How does a protein grip a surface that is part oily, part polar and part charged? The site here, on a yippee-like protein from Candida, is built largely from strands and loops in which methionine, leucine and aromatic side chains lie among hydroxyl groups and charges of both signs. A binder has to cover the nonpolar parts without leaving the polar ones short of partners.

The target: MGLKYTNYFDNSQYTSPDTQILTCKGCSSHLCLSNLILSDNFSGSSGKALLVEQLINVDIDPVTEDTSMRTGLYKINKVKCQQCKKIVGWRYKKSYSYSESYKEGKFVIEKSYISMSK

The starting binder, a nanobody: QVQLVESGGGSVQAGGSLRLSCAASGTVSSFYSMGWFRQAPGKEREGVAALLISDGKTYYADSVKGRFTVSLDNAKNTVYLQMNSLKPEDTALYYCAAQEKSWGGDDGYLGKMYWGQGTQVTVSA

Modelled complex:
Amino acid sequence: MGLKYTNYFDNSQYTSPDTQILTCKGCSSHLCLSNLILSDNFSGSSGKALLVEQLINVDIDPVTEDTSMRTGLYKINKVKCQQCKKIVGWRYKKSYSYSESYKEGKFVIEKSYISMSK
Amino acid sequence: QVQLVESGGGSVQAGGSLRLSCAASGTVSSFYSMGWFRQAPGKEREGVAALLISDGKTYYADSVKGRFTVSLDNAKNTVYLQMNSLKPEDTALYYCAAQEKSWGGDDGYLGKMYWGQGTQVTVSA
Repeated sequence: MGLKYTNYFDNSQYTSPDTQILTCKGCSSHLCLSNLILSDNFSGSSGKALLVEQLINVDIDPVTEDTSMRTGLYKINKVKCQQCKKIVGWRYKKSYSYSESYKEGKFVIEKSYISMSK
Repeated sequence: QVQLVESGGGSVQAGGSLRLSCAASGTVSSFYSMGWFRQAPGKEREGVAALLISDGKTYYADSVKGRFTVSLDNAKNTVYLQMNSLKPEDTALYYCAAQEKSWGGDDGYLGKMYWGQGTQVTVSA
């Protein structure tokens, strides 16, 4: 495995010693820090999922999709790991309910596609 | 193979009502949700209303809340959209949609949506 993508979280991005790095299960690319997890009460097509503030080393599919979820109607974009091209979740583009608008611009990553590292 | 057939569109004056129907070719119990989307000329398609098949929970876009009601007749495999207090800005092509079951999540269906052909609703001032 070469280092095709060199974006990494380093010590200056850790805000506490308990912060973990979320990595792509297929290629170990860094995707998120655990302190950027906003909620652990999400679920996706492969199982449990995390709402997170931001991701690195991902591509956001430009094709916007309409979908209905348990909490309402949304426009979303699929999100892929930039290195291995595996779909790992989605980004909320639009919520049609005001009470769900806090999700807009946030990401969901599915836990089955990620690992945590110390 | 899923077929969704909309009906009930037409022209009405502002303040009027219309009821849209969407008949599914198979049993609706095979879907996660059914609902309605709309697209006005020059605009992106937007969500209007939907119903979760498992428990009948409904949700609505803020722009239609209180005016539109989505409902399901399981015996007829048909979802309805009752549209009251119609406004000119409700003018659009209305699509029925159904989303496949096969997902383990409550918040993240990234799977297939089936779409009807659309039925036109025109609301004149």

Residues are numbered sequentially along each chain, not by an antibody scheme, and CDR1 to CDR3 are the nanobody's variable loops. Every structure and every change in binding described here is a computer prediction, not an observation. Each step makes substitutions in the binder, building on the best design so far and being compared with it.

Q: What does Tyr32Phe + Asp107Tyr + Leu110Gly do to the starting design?

A: The modelled interface improves, and all three are carried forward. In CDR1, Phe32 gives up tyrosine's hydrogen bond to the backbone of the target's Arg70, but still lies against Met69 and Arg70 and now reaches Ser68. In CDR3, Tyr107 rests on the target's Ser43, where aspartate had a backbone hydrogen bond and a salt bridge to Arg70. Gly110 loses leucine's contact with the target's Trp90. With so many contacts surrendered, the gain has no obvious explanation, and no single substitution can claim it.

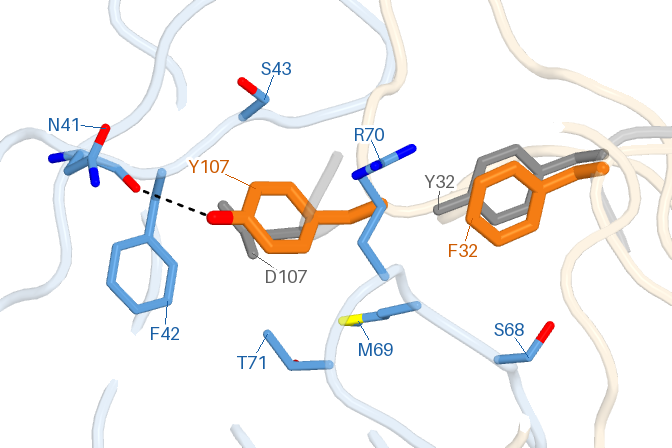
Asp107Tyr and Tyr32Phe near the target's Ser43, Ser68, Met69 and Arg70, with old side chains gray, new ones orange and target residues blue. Each close-up shows one of several predicted models, with close polar atoms joined by dashes; the description keeps to bonds found in a majority of the models.

Q: How does Ser33Leu + Gly108Asp + Tyr109Phe fare?

A: It underperforms severely in silico and is dropped. No reliable bound arrangement emerges, so the new contacts are unknown. Previously, Ser33 hydrogen-bonded to the target's Ser68, Gly108 grazed Thr67 and Ser68, and Tyr109 nestled against Met69, Ile76 and Trp90. Losing a hydroxyl or crowding the glycine's space could each be responsible.

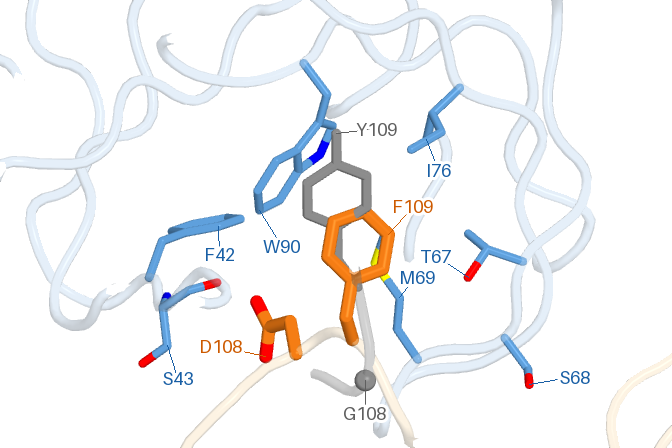
Tyr109Phe and Gly108Asp with the target's Thr67, Ser68, Met69, Ile76 and Trp90.

Q: What about Ser102His + Tyr107Val?

A: The design holds level in silico, and neither substitution is kept. CDR3 position 102 swaps a glancing contact with the target's Ser45 for one with Ser68, while Val107 meets Trp90 instead of Ser43. A ring at 107 appears not to be essential.

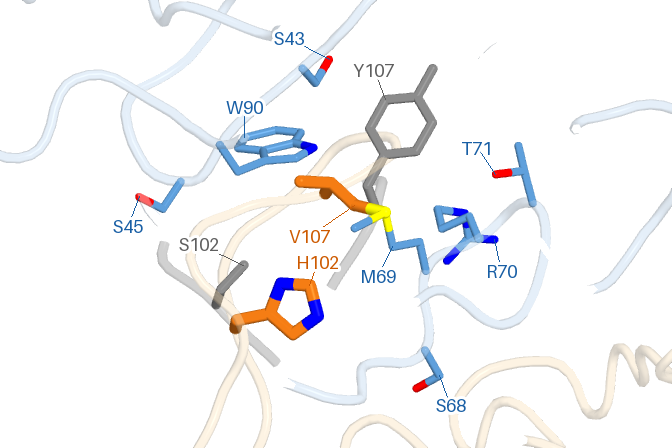
Tyr107Val and Ser102His with the target's Ser43, Ser45, Ser68 and Trp90.

Q: What follows from Phe32Val + Tyr107Ala?

A: The modelled interface deteriorates sharply, and the pair is discarded. Val32 makes no lasting contact where phenylalanine covered the target's Ser68, Met69 and Arg70. Ala107 leaves Ser43 for the target's Ile87, Val88 and Tyr113, suggesting a rearrangement. Valine may be too short for position 32, though the substitutions cannot be separated.

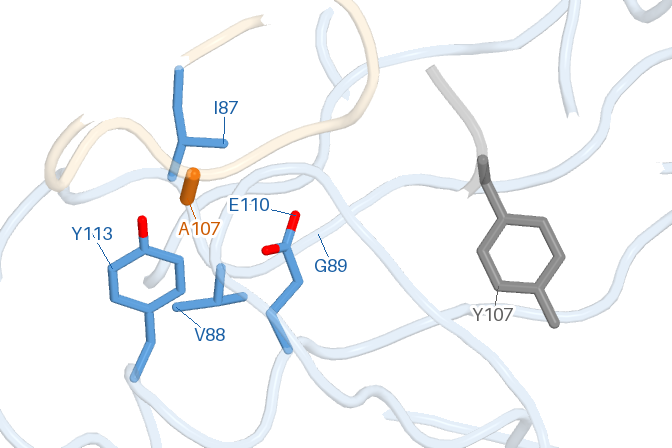
Tyr107Ala near the target's Ile87, Val88 and Tyr113, with the old binder superimposed on the new pose.

Q: What happens with Leu52Tyr, in CDR2?

A: It outperforms the best design so far in silico and takes its place. Leucine touched only the target's Arg70. Tyrosine lies against both Met69 and Arg70 and hydrogen-bonds to the backbone of Met69 and Gly72. A broad ring with a polar tip plausibly suits this spot, where nonpolar side-chain atoms sit beside available backbone groups. The binder's Tyr59 shifts from the target's Arg70 to Leu73, and the binder's Met113 gains contact with the target's Thr67.

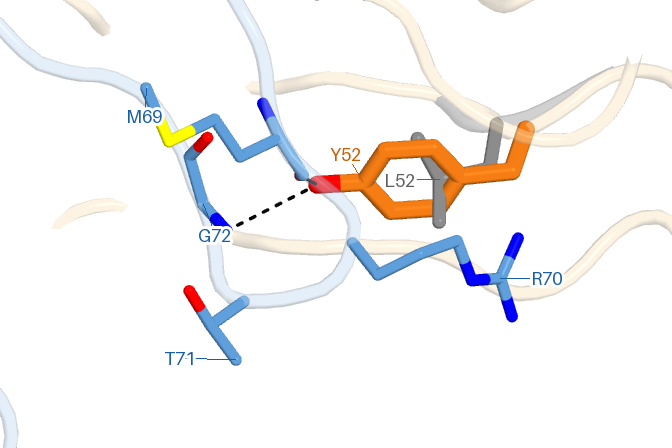
Leu52Tyr beside the target's Met69, Arg70, Thr71 and Gly72.

Q: Where does Phe32Leu + Gly108Val lead?

A: To a much poorer modelled interface, so it is set aside. Leu32 only skims the target's Ser68, abandoning Met69 and Arg70, and Val108 merely brushes Thr67 and Ser68, adding little over glycine. The binder's Tyr52 also loses its hydrogen bonds to the target backbone. Being hydrophobic may not suffice at 32, although valine could also be distorting CDR3.

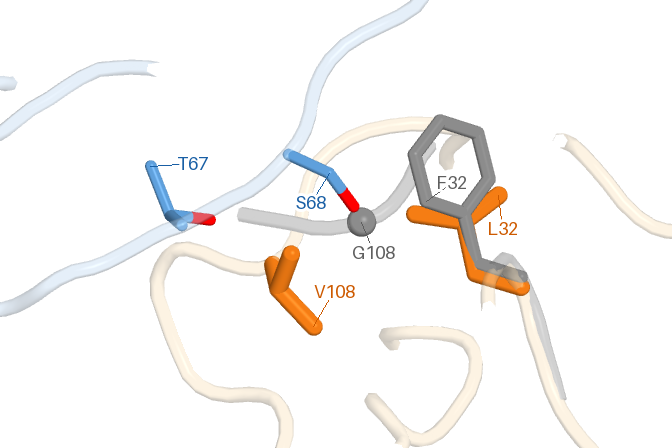
Gly108Val and Phe32Leu near the target's Thr67 and Ser68, with the old binder overlaid on the new pose.

Q: What is the effect of Gln99Ser, in CDR3?

A: The variant underperforms in silico and is not retained. Glutamine hydrogen-bonded to the target's Thr67 and to both the side chain and backbone of Ser68, whereas serine hardly reaches Ser68. Both are polar, so the difference probably lies in glutamine's length and its amide, which can donate and accept hydrogen bonds.

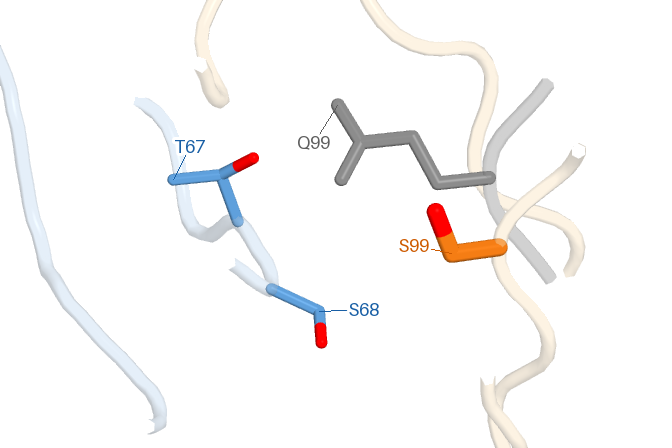
Gln99Ser facing the target's Thr67 and Ser68.

Q: How does the design respond to Phe32Asp + Ser102Leu?

A: Its modelled interface deteriorates badly, and both are rejected. Neither new residue keeps a stable contact with the target. Ser102 had little to lose, having only grazed the target's Ser45, so suspicion falls on the ring removed from Ser68, Met69 and Arg70. Despite its opposite charge, Asp32 does not pair with that arginine.

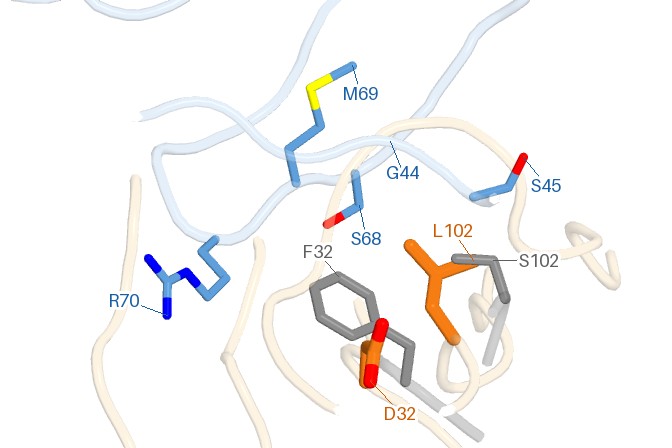
Phe32Asp and Ser102Leu with the target's Ser45, Ser68, Met69 and Arg70.

Q: What comes of Ala50Phe, in CDR2?

A: It underperforms in silico, so alanine stays. Phe50 keeps alanine's contact with the target's Leu73 and adds Ser68, but its neighbors pay. The binder's Asp55 loses a salt bridge to the target's Arg70, the binder's Tyr59 comes off Leu73, and the binder's Asp62 loses a backbone hydrogen bond to the target's Tyr96. The ring may be wedging the surfaces apart.

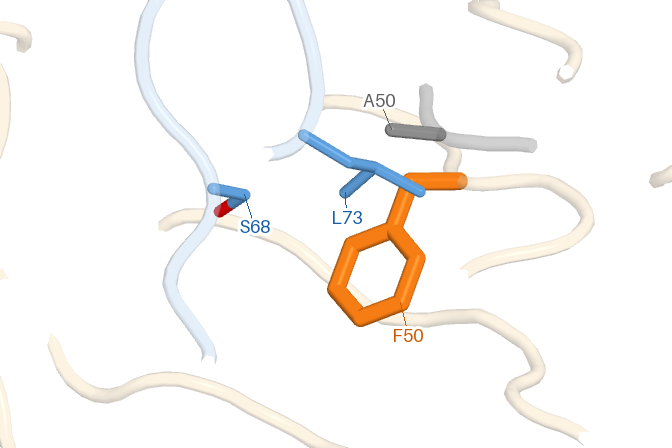
Ala50Phe next to the target's Ser68 and Leu73.

Q: And Phe32Thr + Ser54Glu + Ser102Asp?

A: The combination underperforms heavily in silico and is abandoned. In CDR2, Glu54 turns serine's faint contact with the target's Arg70 into a salt bridge, while Asp102 remains marginal at Ser45. Thr32, however, holds none of phenylalanine's contacts, and the binder's Tyr52 loses its grip on the target's Met69 and Gly72. Whatever the new charge pair offers, it does not seem to cover these losses.

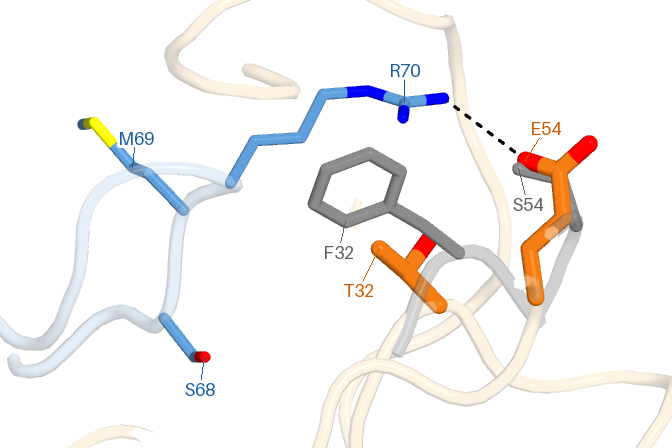
Phe32Thr and Ser54Glu around the target's Ser68, Met69 and Arg70.

Q: What does Lys57Arg + Trp103Arg bring?

A: The modelled interface improves, making this the best design so far. In CDR2, Lys57 simply placed a positive charge near the target's Arg70. Arg57 is also positive, but it lies against Arg70 and hydrogen-bonds to its backbone. Arginine's flat guanidinium group can stack and donate hydrogen bonds, which may offset the repulsion. CDR3 position 103 only grazes the target's Ser45 before and after, so the contacts point to 57, without isolating it.

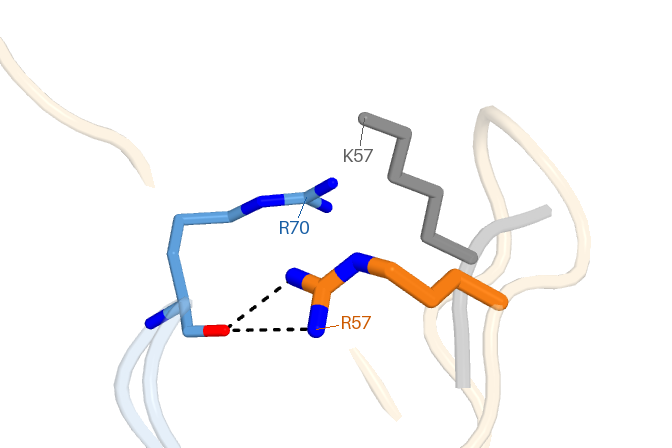
Lys57Arg alongside the target's Arg70.

Q: How does Met34Val + Tyr52Leu + Arg57Lys compare?

A: It underperforms in silico and is not adopted. Leu52 retains contact with the target's Arg70 but loses Met69 and the backbone hydrogen bonds, and Lys57 has no persistent contact. CDR1 position 34 stays off the target either way. The result fits the value of the two reverted CDR2 residues, though Val34 could have an indirect effect.

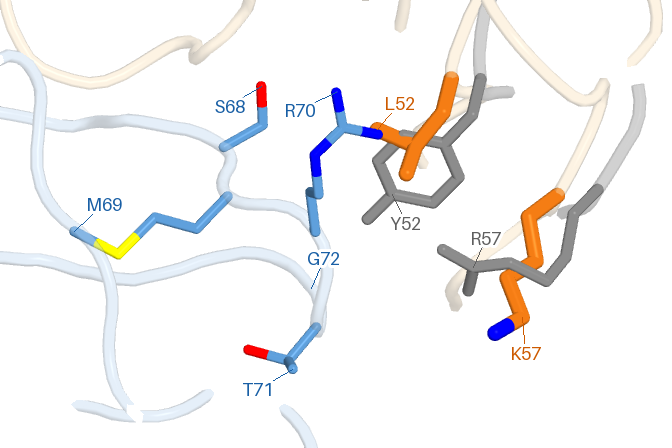
Tyr52Leu and Arg57Lys with the target's Met69, Arg70 and Gly72.

Q: What does Met113Gln do in CDR3?

A: The modelled interface deteriorates steeply, and methionine is kept. Met113 lay against the target's Thr67, whereas glutamine gives that up and hydrogen-bonds to the backbone of Asp66. The side chains are similar in size, so nonpolar character probably matters here, perhaps also in supporting the loop. The small change in contacts does not fully explain so large a drop.

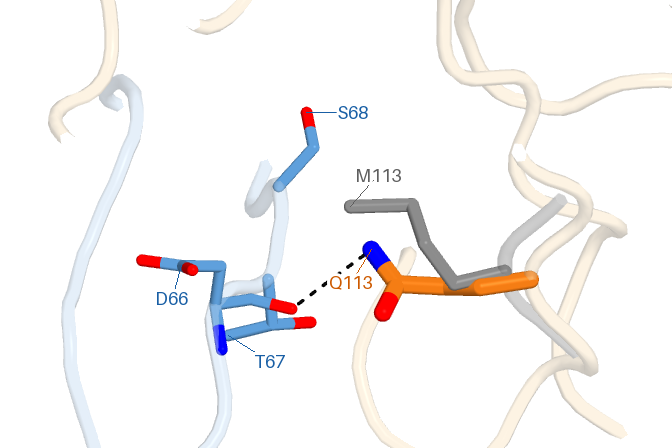
Met113Gln by the target's Asp66, Thr67 and Ser68.

Q: What is the result of Tyr59Pro + Ser102Arg?

A: In silico it underperforms by a wide margin, and neither is carried on. In CDR2, Tyr59 spanned the target's Gly72, Leu73 and Ser97, while proline reaches only Gly72. Arg102, like serine, scarcely meets the target's Ser45. The binder's Phe32 also slips off the target's Ser68 and Arg70. Proline is the likelier cause, since it removes a ring and constrains the backbone.

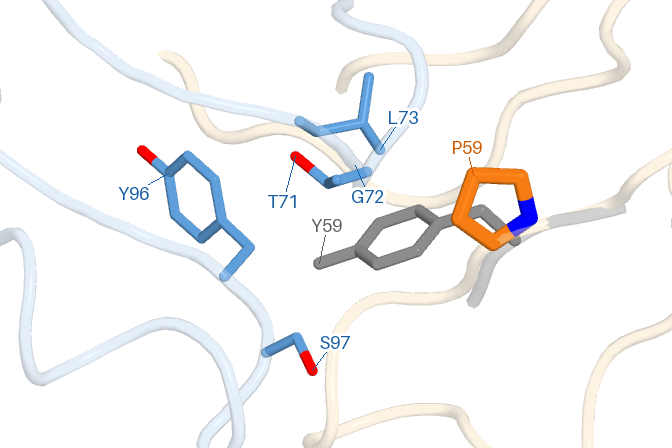
Tyr59Pro with the target's Gly72, Leu73, Tyr96 and Ser97.

Q: How does Phe32Asn perform on its own?

A: The modelled interface deteriorates greatly, so phenylalanine remains. Asn32 just brushes the target's Ser68 and leaves Met69 and Arg70. This substitution isolates position 32 and agrees with the combinations containing valine, leucine, aspartate or threonine there. The common loss is the aromatic ring, whose broad face seems needed to cover this stretch.

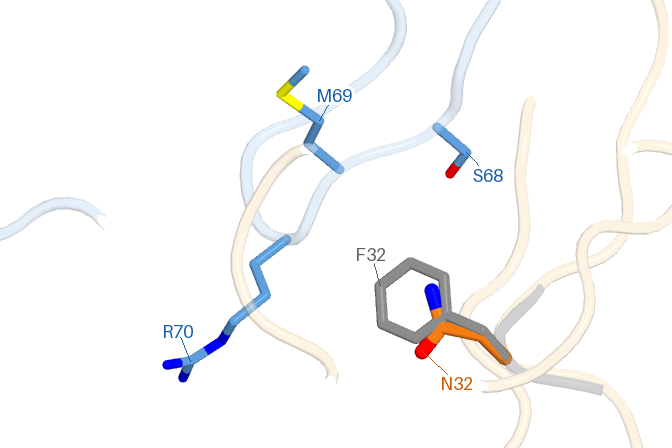
Phe32Asn opposite the target's Ser68, Met69 and Arg70.

Q: What happens with Tyr52Leu + Tyr109Pro?

A: The pair underperforms drastically in silico and is discarded. Leu52 again loses the target's Met69 and the backbone hydrogen bonds. Pro109 keeps tyrosine's partners, the target's Met69, Ile76 and Trp90, and adds Thr67. The drop exceeds that of the earlier combination containing Tyr52Leu, hinting that proline carries its own cost, perhaps in loop shape, which its contacts do not reveal.

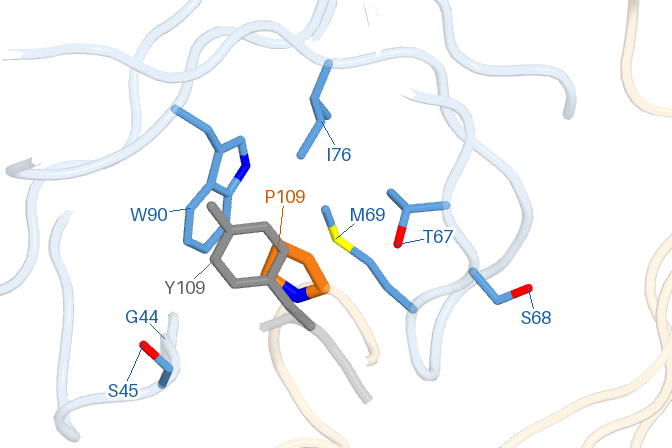
Tyr109Pro among the target's Thr67, Met69, Ile76 and Trp90.

The best design overall carries Tyr32Phe + Leu52Tyr + Lys57Arg + Trp103Arg + Asp107Tyr + Leu110Gly. It far outperforms the starting nanobody in silico, and its interface is predicted with confidence.

Its sequence: QVQLVESGGGSVQAGGSLRLSCAASGTVSSFFSMGWFRQAPGKEREGVAALYISDGRTYYADSVKGRFTVSLDNAKNTVYLQMNSLKPEDTALYYCAAQEKSRGGDYGYGGKMYWGQGTQVTVSA

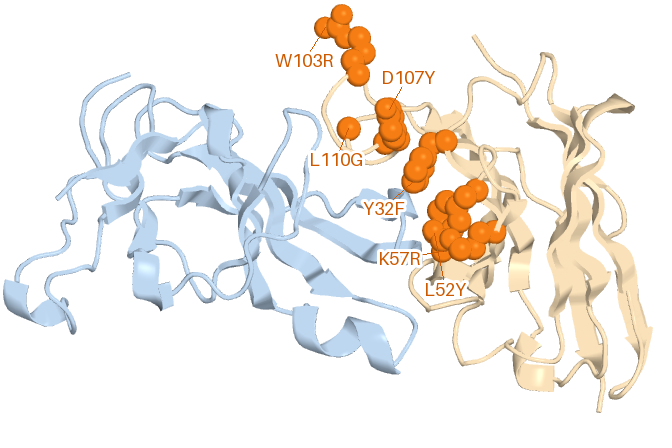
The final complex, with the target pale blue, the binder pale orange and side chains that differ from the start as orange spheres.

So what does this target want? The predictions favor a binder that embraces the target's stretch from Asp66 to Leu73, especially Met69 and Arg70. On the binder, that means an aromatic ring at 32, a tyrosine at 52 that combines packing with backbone hydrogen bonds, a long polar glutamine at 99, a nonpolar methionine at 113 and a small residue at 50. Less certainly, because they changed only in combinations, the predictions favor arginine at 57, tyrosines at 59 and 109, serine at 33 and glycine at 108.

The binder's framework also contributes, though it is never varied. Its Phe37, Arg45 and Trp115 meet the target's Asp66, its Glu44 pairs with the target's Lys93, and its Glu46 and Asp62 engage the target's Tyr96. Binder positions 102, 103, 107 and 110 have no firm contact in the final model.

The predictions disfavor removing the ring at binder position 32, adding bulk at 50, shortening 99, making 113 polar and, more tentatively, placing proline at 59 or 109. They also disfavor buying a new hydrogen bond or salt bridge at the expense of existing packing.